# Mutating a nanobody against dihydroneopterin aldolase

A tryptophan, with its broad indole ring, is the landmark of this site on dihydroneopterin aldolase, a folate biosynthesis enzyme from Nitrosomonas. It sits in a helix, near a loop that mixes acidic and hydrophobic residues.

Target sequence: MDIIFLEAFRIKTLIGIYPWEKKIPQTIELNLEIGLPSKHDYLTDQIEDTLDYAQIVERIRAMLAEQHFSLLETLTENIAQMILTEFQSPWVKVNAAKLDVLDGVRKLGITIERGKRGQPHFS

Starting nanobody (VHH): QVQLQESGGGLVQPGGSLRLSCAASGSTISGNPVGWYRQAPGKQREPVAISPAGGSAVYAEPVKGRFTISRDNAQNKVYLQMNSLKPEDTAVYYCWLLRLRDRRESWGQGTQVTVSS

Folding the sequences together gives this model.
């Protein structure tokens, strides 16, 4: 399975369970691995023959601007399901982290993996 | 029992500066989020500046670039430097501590800041 990846994607969003976290945006860092369907003709050099990662980035920005989550688990689940269903990806791995929120801990986050390699995801 | 005591409030002209201080006892601030909230008359208490346990401070949009939170873990104190003060900054300012071990919030009694000609 071919994988498109997005590394160190930083975005500001309201995230967390504490009252201040519902009012003041925090920067999170996303790392995504996104499966492509098993057969592609990259030699055509056509955007229609691959997954449009720029649209995925913009969709994530829109989601996090419109929806605010308390849990990183919920935030990552929503991103994963959006990619599987709206972009027809068969498999995705999503890592989301808060940066430097605990003393001595550079990143605190979650990694989830959804879908099956080589299996079409129904919409 | 956690106690937070604010000081440094007062009356100041627009464009002026104040430095608020908060002395904590009954819990260390080290390893815990600390911050400042404010409450204007007839309004809800709102966060102004938060110092996370292990990272850079975050600020409410109206105060970005004007206010700076700092902490002194050794003396168990939290500070708020307020520059370029505006009449809309007039409020009671509260020191806040979140003890992560048991998720207990603690509040000071507040200090009045009045920005007026």
């Amino acid at each position: 399975m071919d994988i498109i990846f997005l590394e160190a994607f930083r975005i500001k969003t309201l995230i967390g369970i504490y009252p201040w976290e519902k009012k003041i945006p925090q920067t999170i860092e996303l790392n995504l691995e996104i499966g492509l369907p098993s057969k592609h003709d990259y030699l055509t050099d056509q955007i229609e023959d691959t997954l449009d990662y720029a649209q995925i980035v913009e969709r994530i920005r829109a989601m996090l601007a419109e929806q605010h989550f308390s849990l990183l688990e919920t935030l990552t689940e929503n991103i994963a399901q959006m990619i599987l269903t709206e972009f027809q990806s068969p498999w995705v791995k999503v890592n989301a982290a808060k940066l430097d929120v605990l003393d001595g801990v550079r990143k605190l986050g979650i990694t989830i993996e959804r879908g099956k390699r080589g299996q079409p995801h129904f919409s | 029992q956690v106690q937070l005591q604010e000081s440094g409030g007062g009356l100041v002209q627009p464009g002026g500066s104040l430095r608020l201080s908060c002395a904590a006892s009954g819990s260390t601030i080290s390893g815990n989020p600390v911050g400042w909230y404010r409450q204007a008359p007839g309004k809800q208490r709102e966060p102004v500046a938060i110092s996370p346990a292990g990272g850079s401070a975050v600020y409410a949009e109206p105060v970005k670039g004007r206010f700076t939170i700092s902490r002194d873990n050794a003396q168990n104190k939290v500070y708020l430097q307020m520059n370029s003060l505006k009449p809309e900054d007039t409020a009671v300012y509260y020191c806040w501590l979140l003890r992560l071990r048991d998720r207990r919030e603690s509040w000071g009694q507040g200090t009045q800041v009045t920005v007026s000609s």

All structures and binding changes here were computational predictions, and none was checked by experiment. Numbering runs sequentially along each chain, without an antibody scheme. Every mutation was made in the binder's working design, meaning the best version up to that point.

## Ile50Tyr, Ala53Val and Gly55Asn

The first variant enlarged three CDR2 residues with Ile50Tyr, Ala53Val and Gly55Asn. Their original contacts were unknown, because the starting nanobody could not be placed reliably on the target. The trio was flagged as probably binding more loosely. It also lacked a reliable placement, and no single mutation could be blamed.

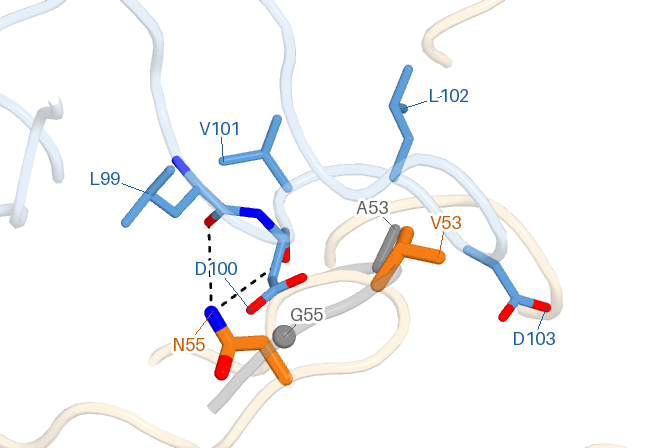
Ala53Val and Gly55Asn near target Leu99 to Asp103, with old side chains gray, new ones orange and target residues blue. These views use one predicted model apiece and draw its polar contacts as dashes; a bond that most other predictions lack is treated as absent in the text.

## Leu98Thr

Leu98Thr put a small polar side chain in place of a CDR3 leucine with no established partner. With it, the predicted interaction weakened. The binding mode stayed uncertain, leaving no structural explanation.

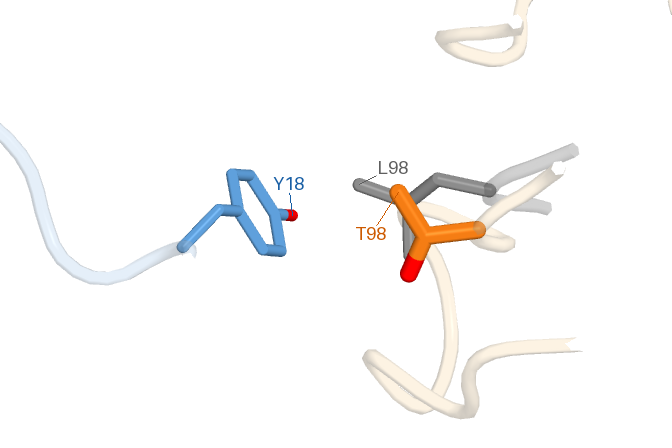
Leu98Thr beside target Tyr18.

## Val58Trp

Val58Trp swapped a CDR2 valine, its contacts also undefined, for the largest aromatic residue. The binder was expected to grip more loosely than the working design. Without a dependable model, the cause remained open.

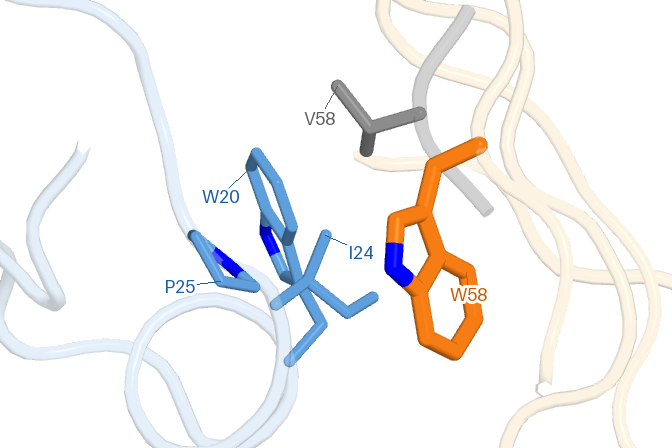
Val58Trp with target Trp20, Ile24 and Pro25.

## Arg103Tyr

Arg103Tyr traded a CDR3 positive charge, with no known partner, for an aromatic ring. Its computed binding was judged worse, and its position on the target was still unresolved.

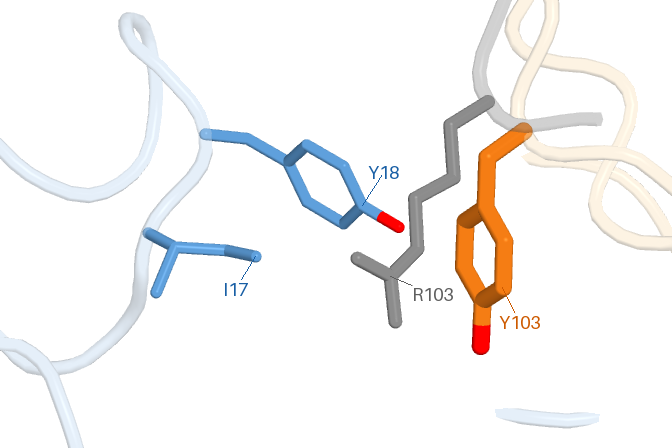
Arg103Tyr near target Ile17 and Tyr18.

## Leu98Ile

Leu98Ile kept the size and hydrophobicity of the unplaced CDR3 leucine but moved its branch closer to the backbone. It came out as probably looser, again with no trustworthy contacts to interpret.

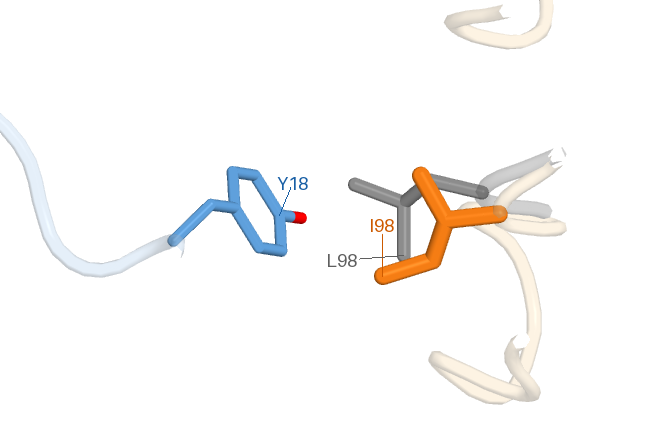
Leu98Ile next to target Tyr18.

## Ala53Val

Ala53Val was tried alone, adding two methyl groups to a CDR2 residue whose neighbors were unknown. The modelled interaction weakened, and the complex remained too uncertain to say why.

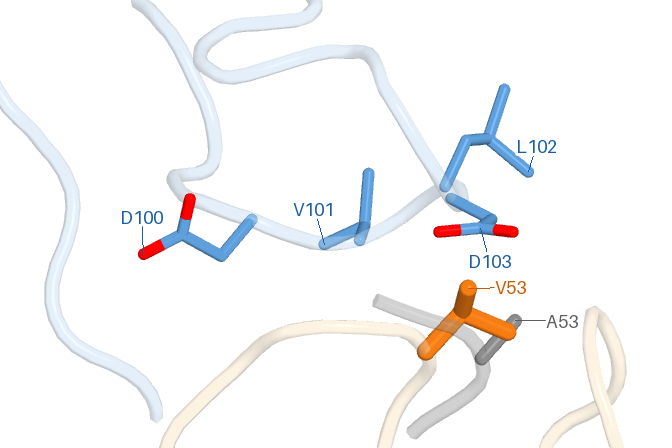
Ala53Val with target Asp100 to Asp103.

## Arg103Leu

Arg103Leu made the CDR3 arginine, still without an assigned partner, shorter and nonpolar. The predicted grip was looser and no clear binding mode emerged. The starting sequence remained the working design.

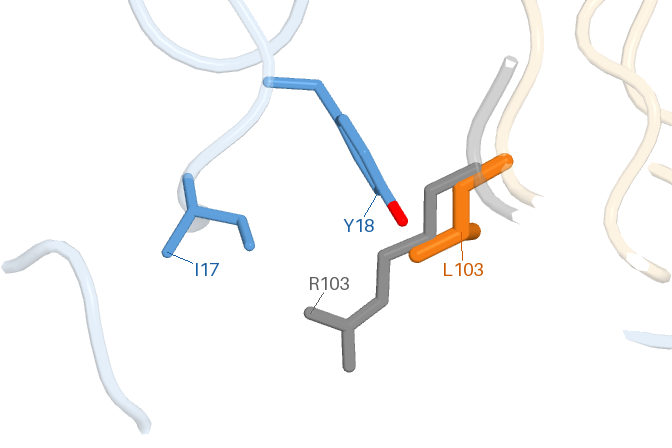
Arg103Leu alongside target Ile17 and Tyr18.

## Pro52Met

Pro52Met replaced a rigid CDR2 proline, which had no defined contacts, with a flexible hydrophobic residue. Its predicted binding was judged far better, and it became the working design.

The nanobody now had a credible position, with Met52 lying against target Trp20, Gln26 and Val101. Methionine can mold itself to aromatic and aliphatic surfaces, so it plausibly bridged the target's helix and loop. Removing proline may also have freed the CDR2 backbone.

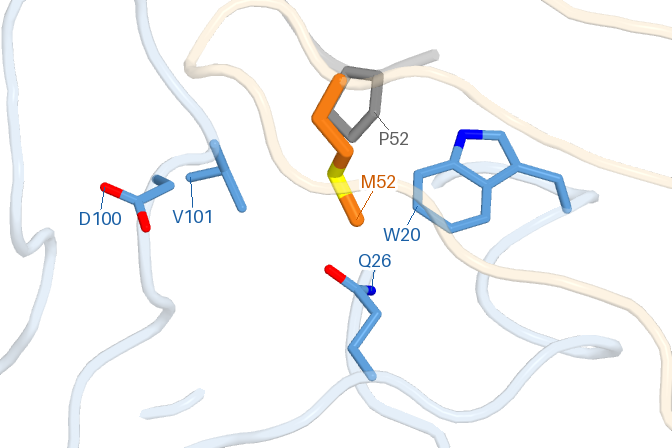
Pro52Met among target Trp20, Gln26, Asp100 and Val101.

## Arg103Tyr on the Met52 background

Arg103Tyr was tried again, now that the binder's arginine could be seen resting on target Tyr18. It was flagged as probably looser than the working design. The new tyrosine touched the same residue, so the contacts did not explain the loss.

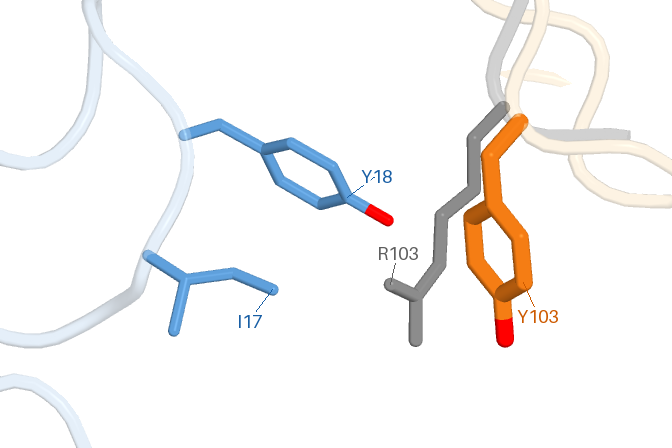
Arg103Tyr with target Ile17 and Tyr18.

## Gly54Lys

Gly54Lys added a long cationic side chain in CDR2, where glycine had made a backbone-to-backbone hydrogen bond with target Asp100. The predicted interaction strengthened, and the mutation was carried forward.

Lys54 hydrogen-bonded to the backbone of target Leu99, Val105 and Arg106. It lay against target Asp100, Leu102 and Asp103, and its own backbone bonded to Asp100. The binder's Met52 also gained contact with Asp100, as did the backbones of Ala53 and Ser56 through hydrogen bonds. Lysine's reach probably let its amine find backbone carbonyls, while its charge suited the acidic loop.

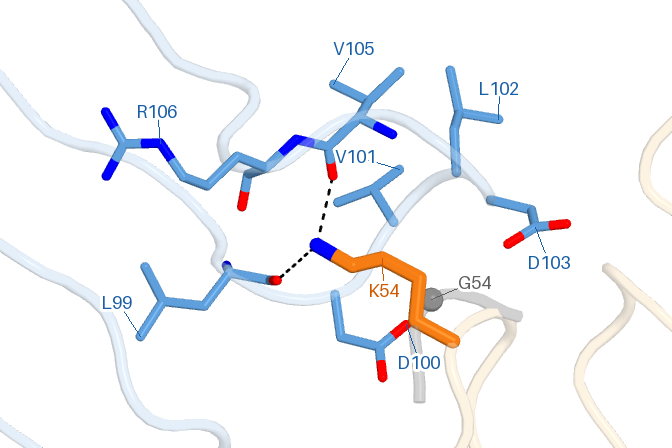
Gly54Lys with target Leu99 to Asp103, Val105 and Arg106.

## Lys54Gly, Ser56Ala and Val58Phe

This CDR2 variant combined Lys54Gly, Ser56Ala and Val58Phe. Lys54 had held the network just described, Ser56 had hydrogen-bonded to target Asp100 through both backbone and side chain, and Val58 had touched target Trp20 and Ile24. The binder was expected to grip more tightly, and this became the working design.

Gly54 only grazed the target loop, but the binder's Gly55 and Ala56 both made backbone-to-backbone hydrogen bonds with Asp100. Phe58 sat against target Trp20, Gln26 and Val101. Binder Met52 shifted its contact from Asp100 to Val101, and Ala53 lost its bond to Asp100. Close backbone pairing and aromatic packing may together have outweighed the lysine network, though no mutation could be credited individually.

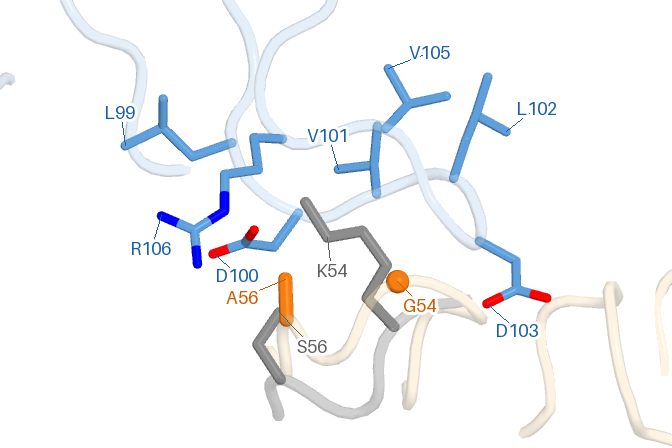
Lys54Gly and Ser56Ala beside target Leu99 to Asp103, Val105 and Arg106.

## Phe58Gln

Phe58Gln put a polar amide in place of the ring that touched target Trp20, Gln26 and Val101. Its computed binding was judged worse. Gln58 still reached Trp20 and Gln26 but lost Val101, while binder Arg103 picked up contact with target Tyr18. Glutamine probably covered this largely hydrophobic patch less well than phenylalanine.

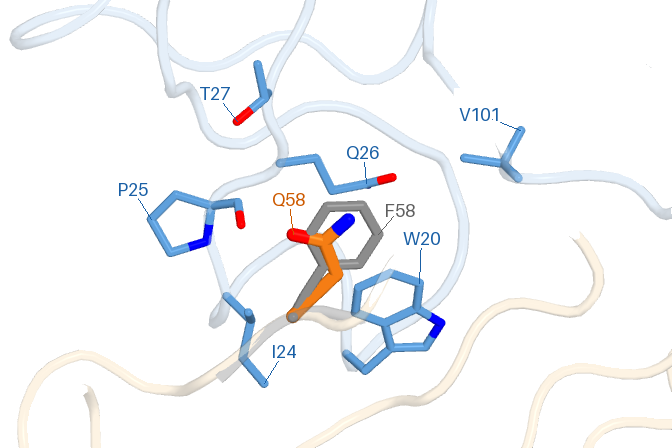
Phe58Gln with target Trp20, Ile24, Gln26 and Val101.

## Leu98Gly

Leu98Gly removed the CDR3 side chain that leaned on target Tyr18. The variant was flagged as probably looser. Gly98 scarcely reached the ring, although binder Trp96 now met Tyr18 and binder Arg103 met target Ile17. Those contacts apparently did not replace the leucine. Since threonine and isoleucine had also fared worse earlier, leucine's shape may have mattered along with its hydrophobicity.

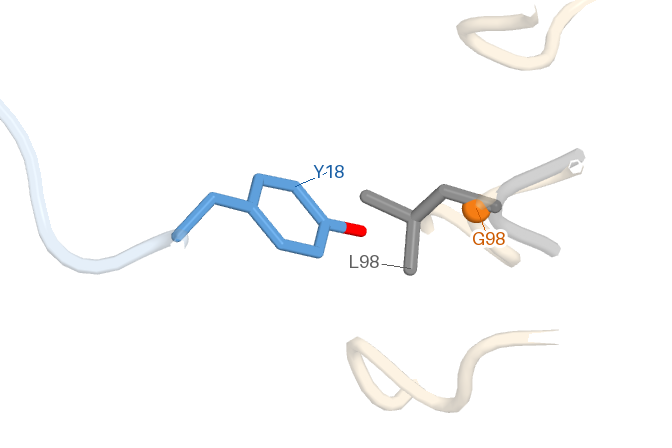
Leu98Gly facing target Tyr18.

## Gly54Asn

Gly54Asn added a short polar side chain where glycine had lightly brushed target Asp100 to Asp103. The predicted interaction weakened sharply. Asn54 contacted Asp100 and hydrogen-bonded to its backbone, but binder Gly55 and Ala56 both lost their backbone bonds to that residue.

Lysine had helped here in an earlier background, so the position did not strictly require glycine. Asparagine may have disturbed the pairing while lacking the length and charge to compensate.

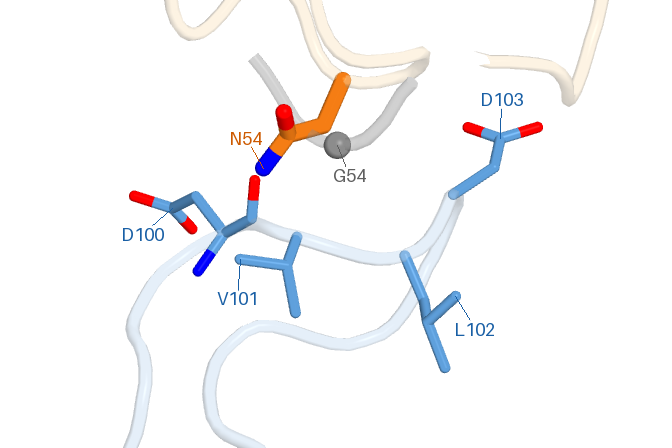
Gly54Asn near target Asp100, Val101, Leu102 and Asp103.

## Gly55Arg

Gly55Arg placed a large cationic residue on a stretch of CDR2 backbone bonded to target Asp100. The binder was expected to hold on more loosely. Yet Arg55 kept that bond and lay against Asp100, and binder Ala53 and Gly54 gained backbone bonds to target Val101. The contacts did not account for the result, though the turn may have favored glycine's conformational freedom.

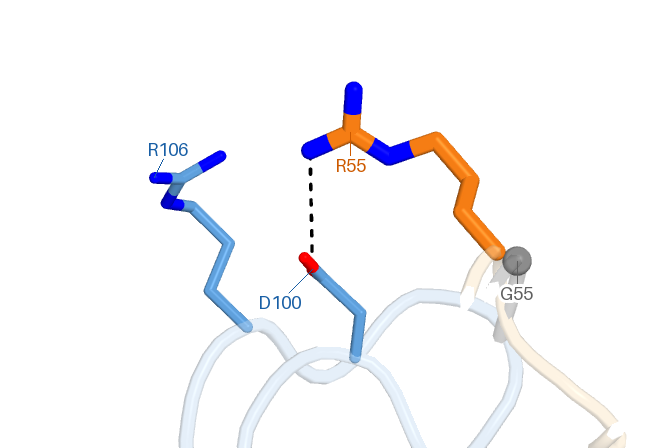
Gly55Arg with target Asp100 and Arg106.

## Ala56Lys, Phe58Gly and Leu98Met

Ala56Lys, Phe58Gly and Leu98Met were made together. Ala56 had nestled against target Asp100 and bonded to its backbone, Phe58 had covered target Trp20, Gln26 and Val101, and Leu98 had touched target Tyr18. Predicted binding was judged far worse.

Lys56 only skimmed target Thr27, Leu99 and Asp100, and Gly58 hardly reached target Ile24, while Met98 retained Tyr18. Binder Gly55 lost its Asp100 bond and framework Ala60 lost Ile24, although binder Ile50 and Met52 gained Ile24 and Gln26, respectively. Losing both the ring and the backbone pairing was a likely cause, but the individual effects could not be separated.

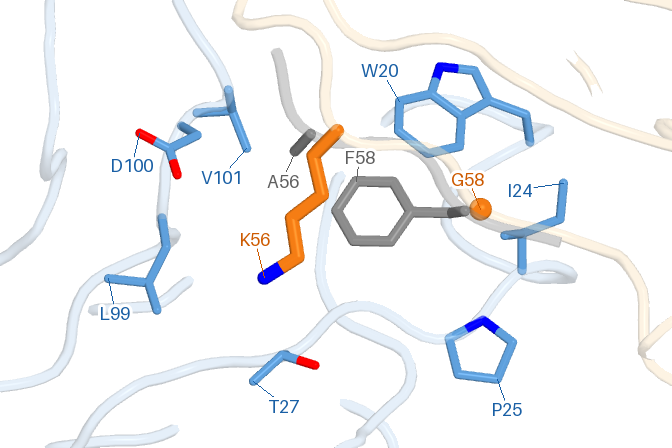
Phe58Gly and Ala56Lys with target Trp20, Ile24, Thr27 and Leu99 to Val101.

## Ala56Leu

Ala56Leu enlarged only the alanine that sat against target Asp100 and paired with its backbone. It was flagged as probably much looser. Leu56 still touched Asp100, but the backbone bonds from binder positions 55 and 56 disappeared, along with the contact between binder Ala60 and target Ile24. Serine and alanine had both fitted here, so the extra bulk probably held the two backbones apart.

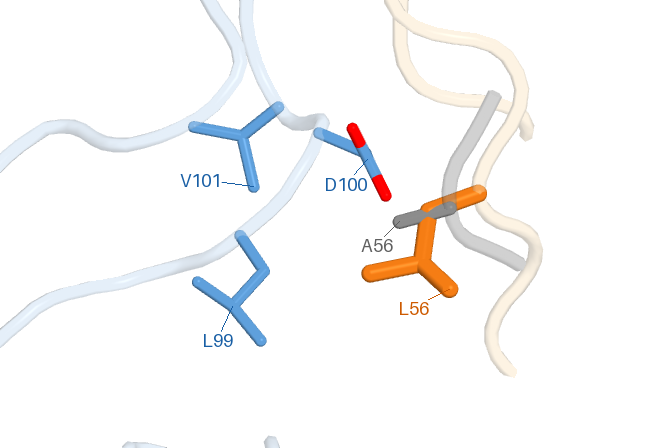
Ala56Leu with target Leu99, Asp100 and Val101.

## What this target wants from a binder

The best design carried Pro52Met, Ser56Ala and Val58Phe, with position 54 back at glycine. It was predicted to bind far better than the starting nanobody, through a confidently modelled interface.

Final sequence: QVQLQESGGGLVQPGGSLRLSCAASGSTISGNPVGWYRQAPGKQREPVAISMAGGAAFYAEPVKGRFTISRDNAQNKVYLQMNSLKPEDTAVYYCWLLRLRDRRESWGQGTQVTVSS

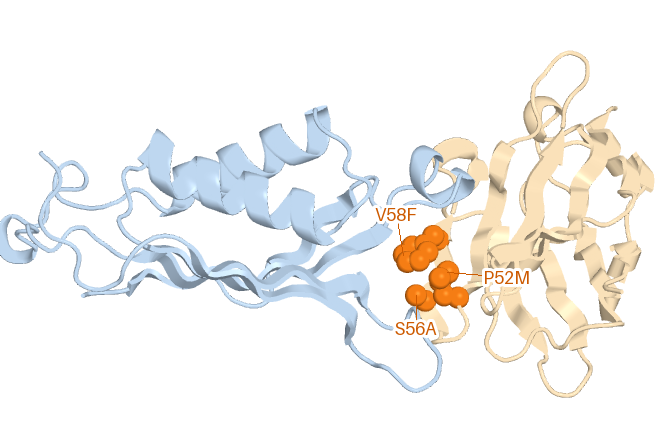
The whole final complex, with the target pale blue, the binder pale orange and side chains that differ from the start as orange spheres.

The predictions favored hydrophobic cover around target Trp20. The binder's Pro47, Ile50, Met52, Phe58 and Trp96 all touched it, and Met52 and Phe58 also reached target Val101. Methionine at 52 gave the clearest single gain, and phenylalanine beat glutamine at 58, though tryptophan there had not helped the starting sequence. At the edges, binder Leu98 met target Tyr18, Ala53 met target Asp103, and Pro47 and Ala60 met target Ile24. Framework Lys64 lay near target Lys12, a possible repulsion that was never tested.

At target Asp100, the predictions favored backbone pairing through small binder residues: glycine at 55 and alanine at 56. Position 54 accommodated glycine or, in an earlier background, a long lysine. They argued against asparagine at 54, arginine at 55, bulk at 56, and the tested replacements for the binder's Ala53, Leu98 and Arg103.